# Side-chain swaps in an antibody against an Xcc1710-like protein

The target, an Xcc1710-like domain-containing protein from Burkholderiales: MKFQLDEPQGGNSISRHDARGVWVNGQPHTASVLVPWKGEVVAWPPSRFEELQPAHFEAIKALNPELVVFGSGARLRFPSPALWRGLVEARIGFEVMDLAAACRTYNVLASEGRNVLAALLIEG

The starting antibody Fv: VH: EVQLVESGGGLIQPGGSLRLSCSASEFKLRLSYMTWVRQAPGKGLEWVSIIRLAGYSQYADSVKGRFSISRDDSRNTLYLQMNSLRAEDTAVYYCAREPIGGDGDGSYGALDIWGQGTMVTVSS VL: QSALTQPPSASGSPGQSVTISCTGTRSDLRDLGFLSWYQQHPGKAPKLIISEYNKRPSGVPARFSGSKSGNRASLTVSGLQTEDEADYYCSSYEFELRVTVFGTGTKVTVL

A model of the two together, with the target as the first chain:
Amino acid sequence: MKFQLDEPQGGNSISRHDARGVWVNGQPHTASVLVPWKGEVVAWPPSRFEELQPAHFEAIKALNPELVVFGSGARLRFPSPALWRGLVEARIGFEVMDLAAACRTYNVLASEGRNVLAALLIEG
Amino acid sequence: EVQLVESGGGLIQPGGSLRLSCSASEFKLRLSYMTWVRQAPGKGLEWVSIIRLAGYSQYADSVKGRFSISRDDSRNTLYLQMNSLRAEDTAVYYCAREPIGGDGDGSYGALDIWGQGTMVTVSS
Amino acid sequence: QSALTQPPSASGSPGQSVTISCTGTRSDLRDLGFLSWYQQHPGKAPKLIISEYNKRPSGVPARFSGSKSGNRASLTVSGLQTEDEADYYCSSYEFELRVTVFGTGTKVTVL
């Protein structure tokens, strides 16, 4: 018996988002989160865009994604390249969107079997 | 076979409009960055425009305000709408793929798949 | 917009090595992002031959190699063959602009 090697088996999906937060697999998250393709949702320390530090993005490498979709909150904001340069140097893709677009893009990429991680900044 | 095929080139008078198409085979455009690059006869390569995930786009200064990049995910087709054409827009136009994290043989900024090009001639 | 400058031409005899430079306007190419090289034969589309300064995509012969130092990248074609006669372009991903820029191009002639 041979399993399908490229089928997405992560199971995470972002079912809803609003001003209060995001719902991952039906569970609400009202603070910033990392949503890997596989495995459990991880709490992400920054609660404001101005608090972002290189260490927050370095922590993502341990989750081993091929692509990070960063949701910058209610509006599109581009973090300084210095913050995410380590991801690029590790050959991890990095894309910036507002929260709504990040949630939609994550779901499309994950459903296509991509090893995507959503890094969602929730300010509140 | 992963392929890009451009079409829609031709002869047009200055001030005219033309829409180029780029059809993709065996990969999904919405999962890649897509780029238009042009080359005037006997000249070098010139980056024209990029469309990223979530549809965000950027343009070279020489075409900003006149050209518009878009894509139709249901048809897996990239477009370049060219308005107010000038003689200096005469070139072969290529579409090209920049893979996103873990896809293809490329890295950031590397255009790993190119179409054959379509010729646009702007002449009275 | 920042130009990547290449010599306009280079030449060599079969079996020799040819090195093409690509120089950025910044003093340190580390801030230019990753650098790629493309080969273009007359009437054909460009083909990616080097990414990430020195990585060869599948199917690219081992005689093509790339390197960088400071604000300069180099493409070396060793064991030059007649089919290597082509135009060569470097390109770089500009981190702050998030776009790709192309070098000025080098025509390689095999004598």

HC and LC mark residues of the antibody's heavy and light chains, numbered sequentially along each; unmarked residues belong to the target. The site centers on a strand carrying Glu95 and Met97. On one side lie Trp84, Arg85, Val88 and Arg91, and on the other Thr105, Leu109, Glu112 and Arg114.

Every structure and outcome here is computed rather than measured. Each round makes swaps in the baseline, the best design so far.

## HC Gly102Leu

HC Gly102, in CDR-H3, only grazes Glu66. What happens when it becomes leucine?

Predicted affinity rises, and the swap enters the baseline. Leucine lies against Val88, Arg91 and Gly93, and its backbone hydrogen-bonds to Arg91. Covering this surface probably outweighs the packing lost at HC Ile100 and LC Phe95.

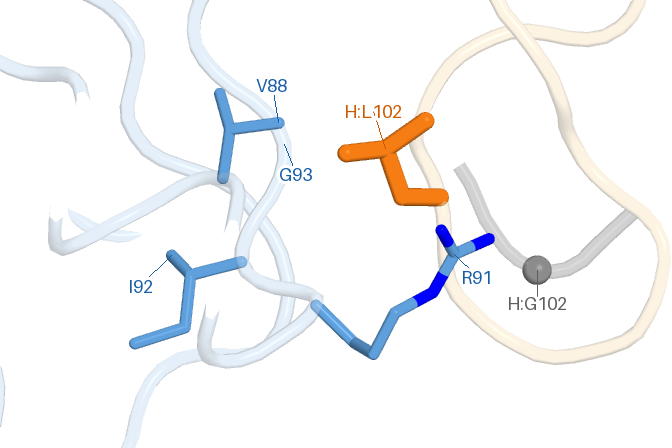
HC Gly102Leu near Val88, Arg91 and Gly93, with the old binder laid onto the new pose (old residue gray, new orange, target blue). The close-ups each come from a single predicted structure, whose polar contacts are dashed; a bond that most other predictions lack is treated as absent in the text.

## HC Tyr108Leu

HC Tyr108, also in CDR-H3, hydrogen-bonds to the backbone of Phe94. How does leucine compare?

The calculation disfavors it. Leucine touches Val88, but the pose shifts, parting HC Leu31 from Glu112 and LC Leu32 from Arg85. In this baseline, the tyrosine's hydrogen bond may help hold the antibody in place.

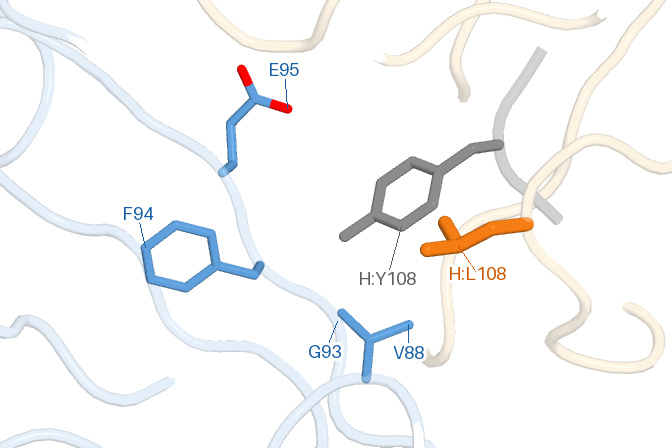
HC Tyr108Leu beside Val88, Gly93 and Phe94.

## HC Tyr108Leu/LC Phe95Leu

HC Tyr108 bonds to the Phe94 backbone, while LC Phe95, in CDR-L3, rests on Trp84. What if both become leucine?

Computed binding goes down. HC Leu108 meets Val88 and LC Leu95 stays on Trp84. The missing hydrogen bond is again a plausible cause, and the second swap does not make up the loss.

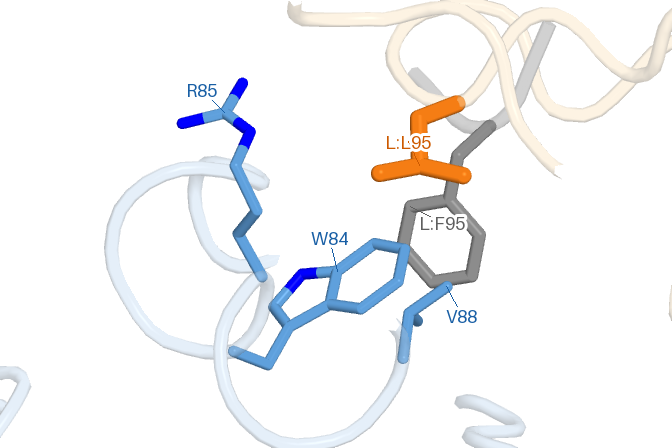
LC Phe95Leu near Trp84, Arg85 and Val88, with the old binder overlaid on the new pose.

## HC Tyr33Asn/HC Leu102Arg

HC Tyr33, in CDR-H1, lies against Glu95 and hydrogen-bonds to it; HC Leu102 covers Val88, Arg91 and Gly93. How do two more polar side chains fare?

They bring a predicted gain, and both are carried forward. Asparagine keeps a bond to Glu95, while arginine lies along Arg91 and bonds to its backbone. HC Ile100 regains Leu67, and HC Tyr108 adds Trp84 and a bond to the Ile92 backbone. CDR-H3 seems better seated, though neither swap can be credited alone.

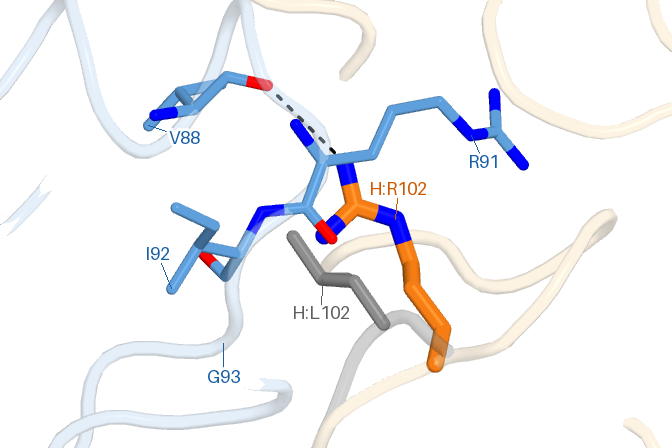
HC Leu102Arg beside Val88, Arg91 and Gly93.

## HC Tyr56Phe

HC Tyr56, in CDR-H2, touches Leu76 and Met97 and hydrogen-bonds to Asp98. Does removing its hydroxyl matter?

Predicted affinity is about the same, so the baseline stands. Phenylalanine gives up Asp98 and settles against Leu76 and Phe78. The hydrogen bonds may be worth little in competition with water, or the new packing may offset them.

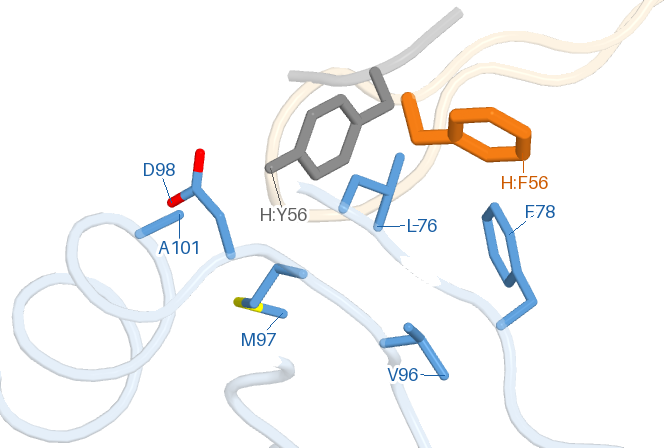
HC Tyr56Phe among Leu76, Phe78, Met97 and Asp98.

## HC Leu53Phe/HC Tyr56Leu

In CDR-H2, HC Leu53 sits against Glu95 and Thr105, and HC Tyr56 reaches Leu76, Met97 and Asp98. What follows if the first gains a ring and the second loses one?

The modelled interaction gets much weaker. HC Phe53 adds Leu109, but HC Leu56 merely brushes Phe78, and HC Tyr108 leaves Trp84. Lost packing at HC 56 or excess bulk at HC 53 could be responsible.

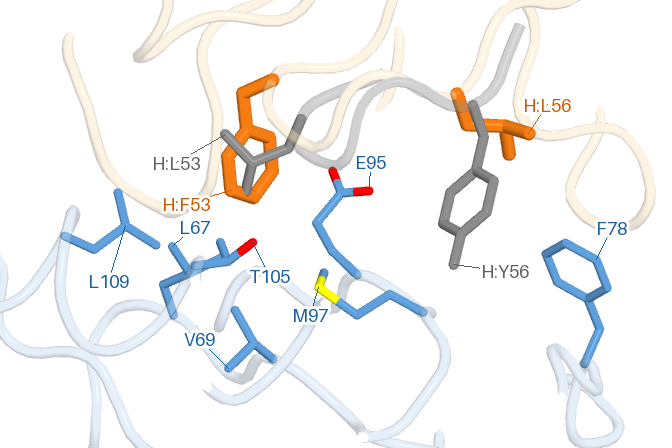
HC Leu53Phe/HC Tyr56Leu with Phe78, Glu95, Thr105 and Leu109.

## HC Leu53Lys/HC Gly101Phe

HC Leu53 contacts Glu95 and Thr105, while HC Gly101, in CDR-H3, skims Glu66, Leu67, Gly93 and Arg114. What do lysine and phenylalanine do here?

The result is a large predicted loss. Lysine keeps only Thr105. The ring touches Glu66, Leu67, Leu109, Arg114 and Val116, but the antibody moves and HC Lys28 loses its salt bridge to Glu112. The ring may win its contacts by displacing others, although a charge at HC 53 could also be costly.

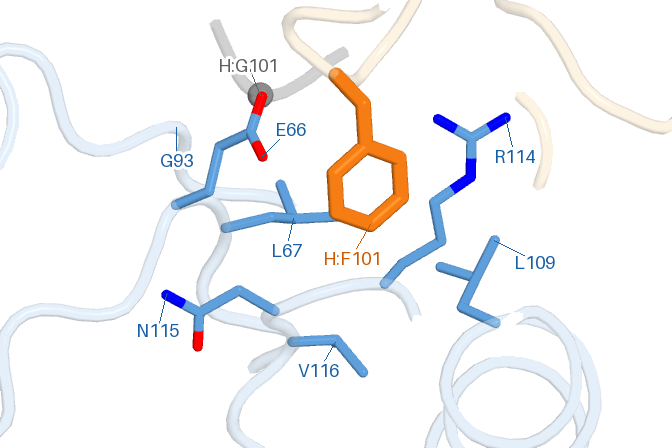
HC Gly101Phe among Glu66, Leu67, Leu109, Arg114 and Val116.

## HC Gly101Lys/LC Asp28Ile

HC Gly101 has only those glancing contacts, and LC Asp28, in CDR-L1, has no lasting ones. How does this pair of swaps perform?

Predicted affinity falls. Lysine reaches Arg91, isoleucine stays off the target, and HC Ile100 loses its backbone hydrogen bond to Arg114. Glycine may allow a loop shape that large side chains disturb, though neither replacement is tested alone.

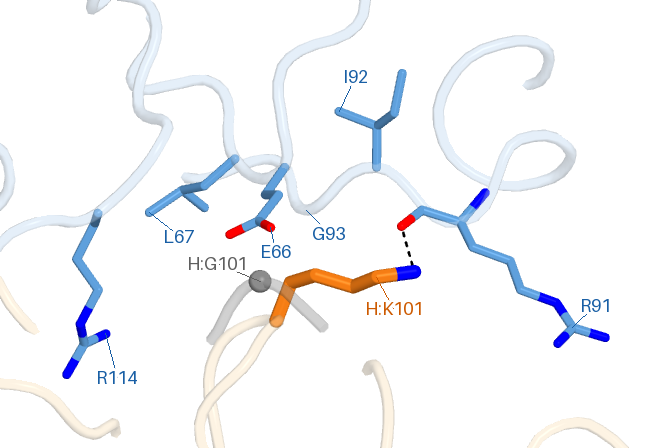
HC Gly101Lys near Glu66, Arg91 and Arg114.

## HC Tyr108Leu/LC Phe34Leu

HC Tyr108 now touches Trp84, Val88 and Gly93 and bonds to the backbones of Ile92 and Phe94. LC Phe34, in CDR-L1, also meets Val88. What if leucines replace both rings?

The pair is favored by the calculation and joins the baseline. Both leucines contact Val88, HC Leu108 keeps Trp84, and LC Phe95 gains Arg85. The tyrosine's bonds are gone, so the contacts do not fully explain the gain. Leucine at HC 108 probably depends on its surroundings, which now differ at LC 34, HC 33 and HC 102 from the earlier attempts.

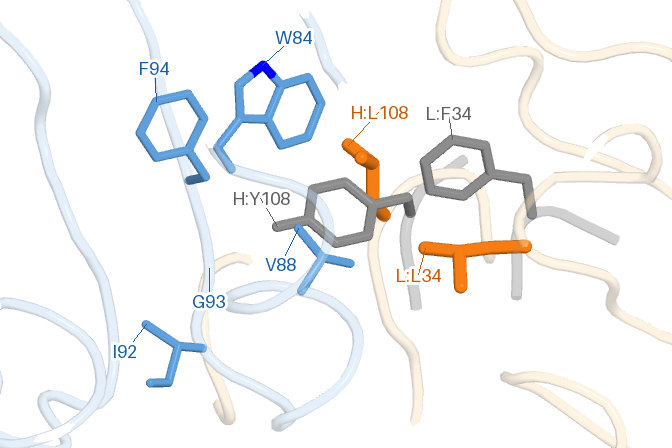
HC Tyr108Leu/LC Phe34Leu beside Trp84, Val88, Ile92 and Phe94.

## HC Ile100Phe/LC Phe95Glu

HC Ile100, in CDR-H3, touches Leu67 and Arg114 and bonds to the latter through its backbone. LC Phe95 covers Pro81, Trp84 and Arg85. What comes of a ring at the first and an acid at the second?

Computed binding drops sharply. Glutamate forms a salt bridge with Arg85 but leaves Trp84. HC Phe100 meets Leu67 and Glu95 but releases Arg114, and HC Arg102 loses its bond to the Arg91 backbone. The new charge pair apparently cannot repay the lost packing and hydrogen bonds.

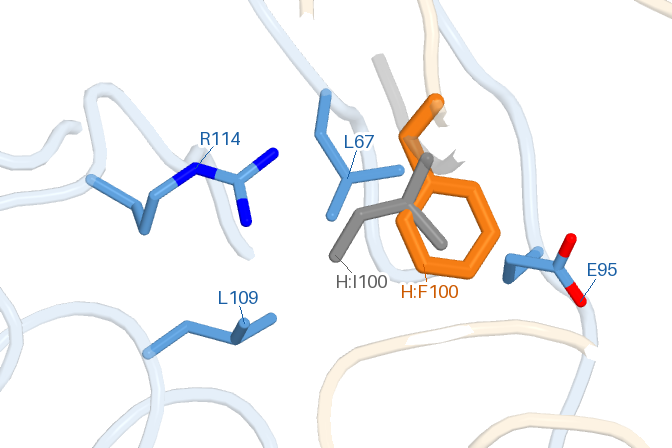
HC Ile100Phe near Leu67, Glu95 and Arg114.

## HC Ile100Thr/LC Leu35Val

HC Ile100 holds Leu67 and Arg114, whereas LC Leu35, in CDR-L1, makes no consistent contact. What does shrinking both do?

The modelled interaction is essentially unchanged, and neither swap is kept. Threonine retains the backbone bond to Arg114 and adds another hydrogen bond to it, perhaps balancing the lost packing. Valine remains out of contact.

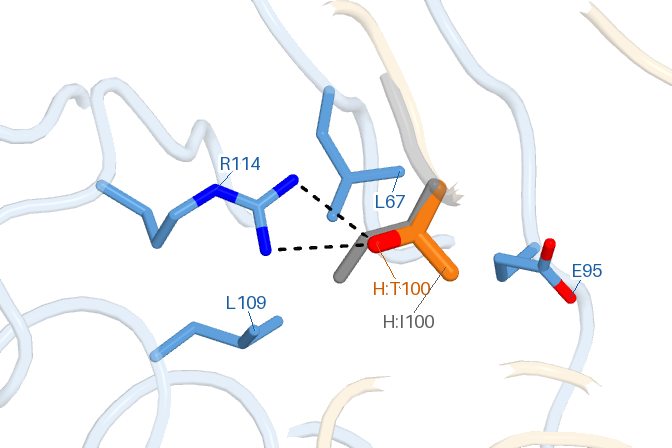
HC Ile100Thr near Leu67 and Arg114.

## HC Ala54Ile

HC Ala54, in CDR-H2, rests on Met97. How does a larger hydrophobic side chain compare?

This is a predicted loss. Isoleucine still touches only Met97, while HC Ile100 loses its packing against Arg114. The branched side chain finds no new partner and may nudge the interface out of fit.

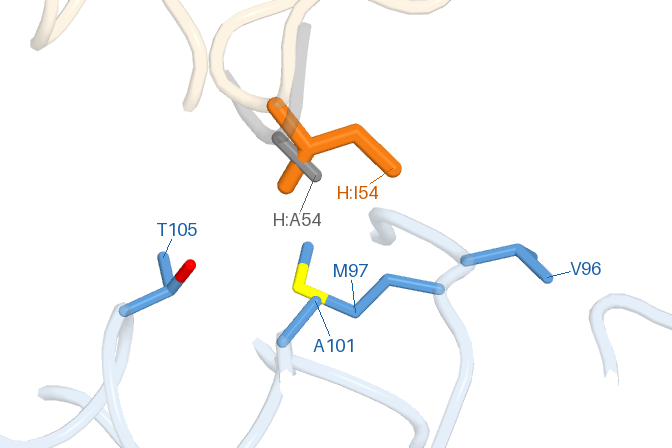
HC Ala54Ile beside Met97, Ala101 and Thr105.

## HC Arg102Lys/LC Phe95Val

HC Arg102 now lies against Glu66 and Arg91 and hydrogen-bonds to Asn64 and the backbones of Ala90 and Arg91. LC Phe95 spans Pro81, Trp84 and Arg85. What happens with lysine and valine?

The modelled interaction gets weaker. Lysine keeps only the packing against Arg91, valine touches Trp84 and Val88, and HC Leu108 loses Trp84. Arginine's guanidinium can bridge several acceptors, which lysine fails to do here. That may contribute, as may the missing ring.

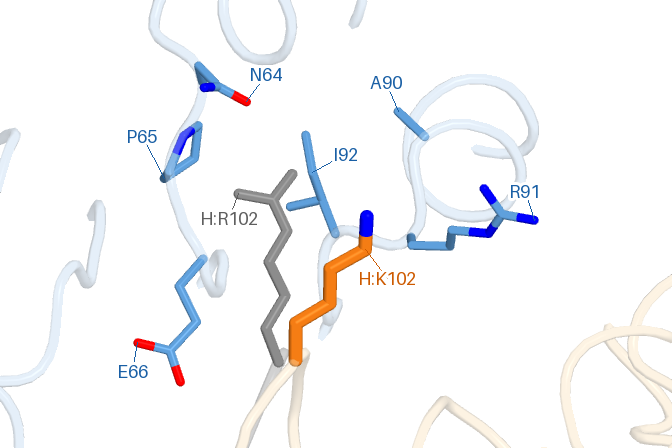
HC Arg102Lys among Asn64, Glu66, Ala90 and Arg91.

## HC Arg102Gly/LC Leu34Ser

HC Arg102 links Asn64, Ala90 and Arg91, and LC Leu34 touches Val88. What is the effect of two small residues?

Predicted affinity goes down. Glycine scarcely reaches Glu66 and Arg114, and serine has no stable contact. HC Gly101 gains a backbone bond to Arg114, probably too little to replace what both side chains supplied.

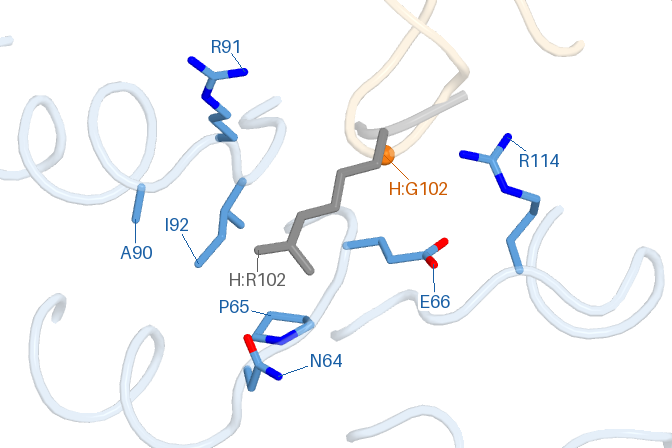
HC Arg102Gly with Asn64, Glu66, Arg91 and Arg114.

## HC Arg102Lys/LC Glu52Arg

HC Arg102 bonds to Asn64, Ala90 and Arg91, while LC Glu52, in CDR-L2, forms a salt bridge with Arg91. What if one charge is conserved and the other reversed?

Computed binding holds about level, and the baseline stays. Lysine touches Glu66. LC Arg52 sits near the like-charged Arg91 but bonds to the Val88 backbone, and HC Asp105 takes over the salt bridge. This rearrangement may compensate for the lost bonds.

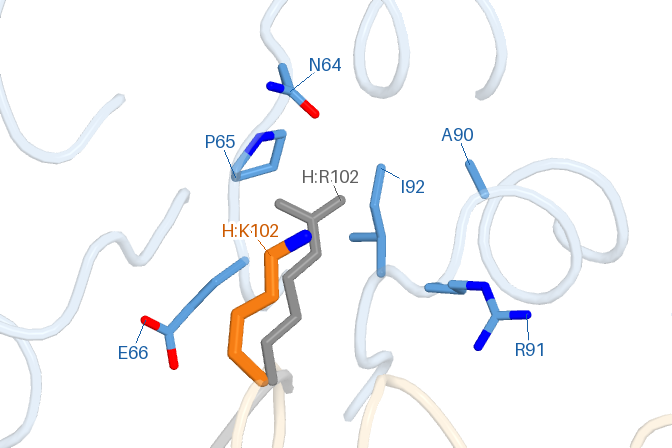
HC Arg102Lys near Asn64, Glu66 and Arg91.

## HC Leu108Tyr/LC Phe95Leu

HC Leu108 contacts Trp84 and Val88, and LC Phe95 contacts Pro81, Trp84 and Arg85. What results from restoring the tyrosine while replacing the phenylalanine?

The calculation shows no clear preference, leaving the baseline in place. Tyrosine recovers its bonds to the Ile92 and Phe94 backbones, and LC Leu95 touches Pro81, Trp84 and Val88. This patch may accept several hydrophobic arrangements, or the swaps may cancel.

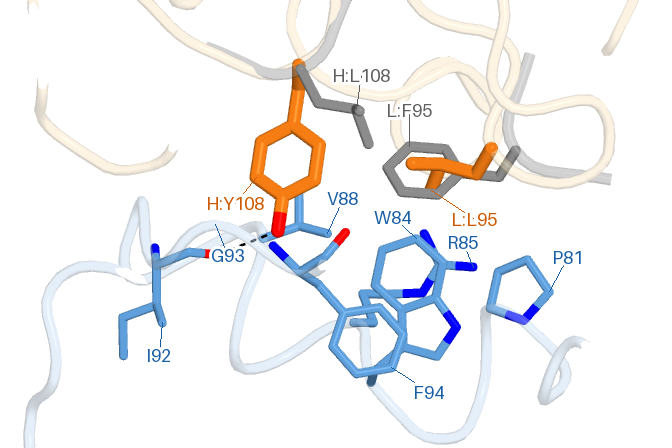
HC Leu108Tyr/LC Phe95Leu with Pro81, Trp84, Val88, Ile92 and Phe94.

## HC Tyr33Asn/HC Gly102Arg/HC Tyr108Leu/LC Phe34Leu

Together these swaps give the best design, a large predicted gain over the start, with a confidently modelled interface.

Its sequence: VH: EVQLVESGGGLIQPGGSLRLSCSASEFKLRLSNMTWVRQAPGKGLEWVSIIRLAGYSQYADSVKGRFSISRDDSRNTLYLQMNSLRAEDTAVYYCAREPIGRDGDGSLGALDIWGQGTMVTVSS VL: QSALTQPPSASGSPGQSVTISCTGTRSDLRDLGLLSWYQQHPGKAPKLIISEYNKRPSGVPARFSGSKSGNRASLTVSGLQTEDEADYYCSSYEFELRVTVFGTGTKVTVL

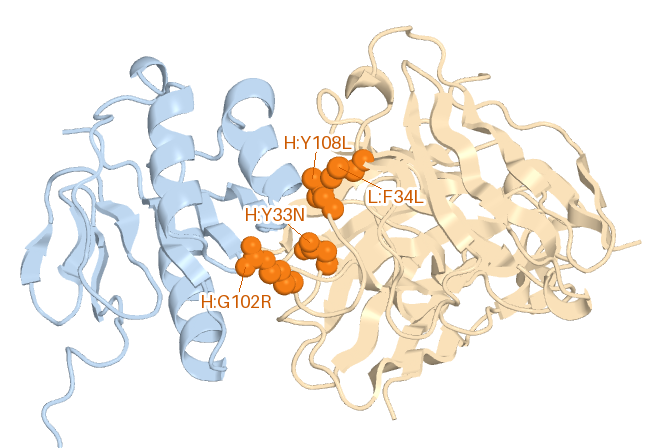
The final complex, with the target pale blue, the antibody pale orange and side chains that differ from the start as orange spheres.

## What this target wants from a binder

The predictions favor a substantial side chain at HC 102, especially an arginine linking Asn64 with the backbones of Ala90 and Arg91. They also favor keeping the backbone bond from HC 100 to Arg114, which isoleucine and threonine both allow.

The helix bearing Pro81, Trp84 and Val88 is predicted to prefer hydrophobic cover from HC 108, LC 34 and LC 95. These are best chosen together, since the same leucine appears in both losses and a gain.

The best model meets Glu95 with HC Asn33 and HC Arg52, beside a leucine at HC 53, a small residue at HC 54 and an aromatic ring at HC 56. Salt bridges join HC Lys28 to Glu112, HC Asp103 to Arg114 and LC Glu52 to Arg91, though the last appears replaceable.

The calculation disfavors isoleucine at HC 54. It also disfavors designs with large residues at HC 101, phenylalanine or lysine at HC 53, or a ring at HC 100 alongside an acid at LC 95, although that evidence comes from paired swaps. Extra local contacts are not expected to help when they unseat the rest of the interface.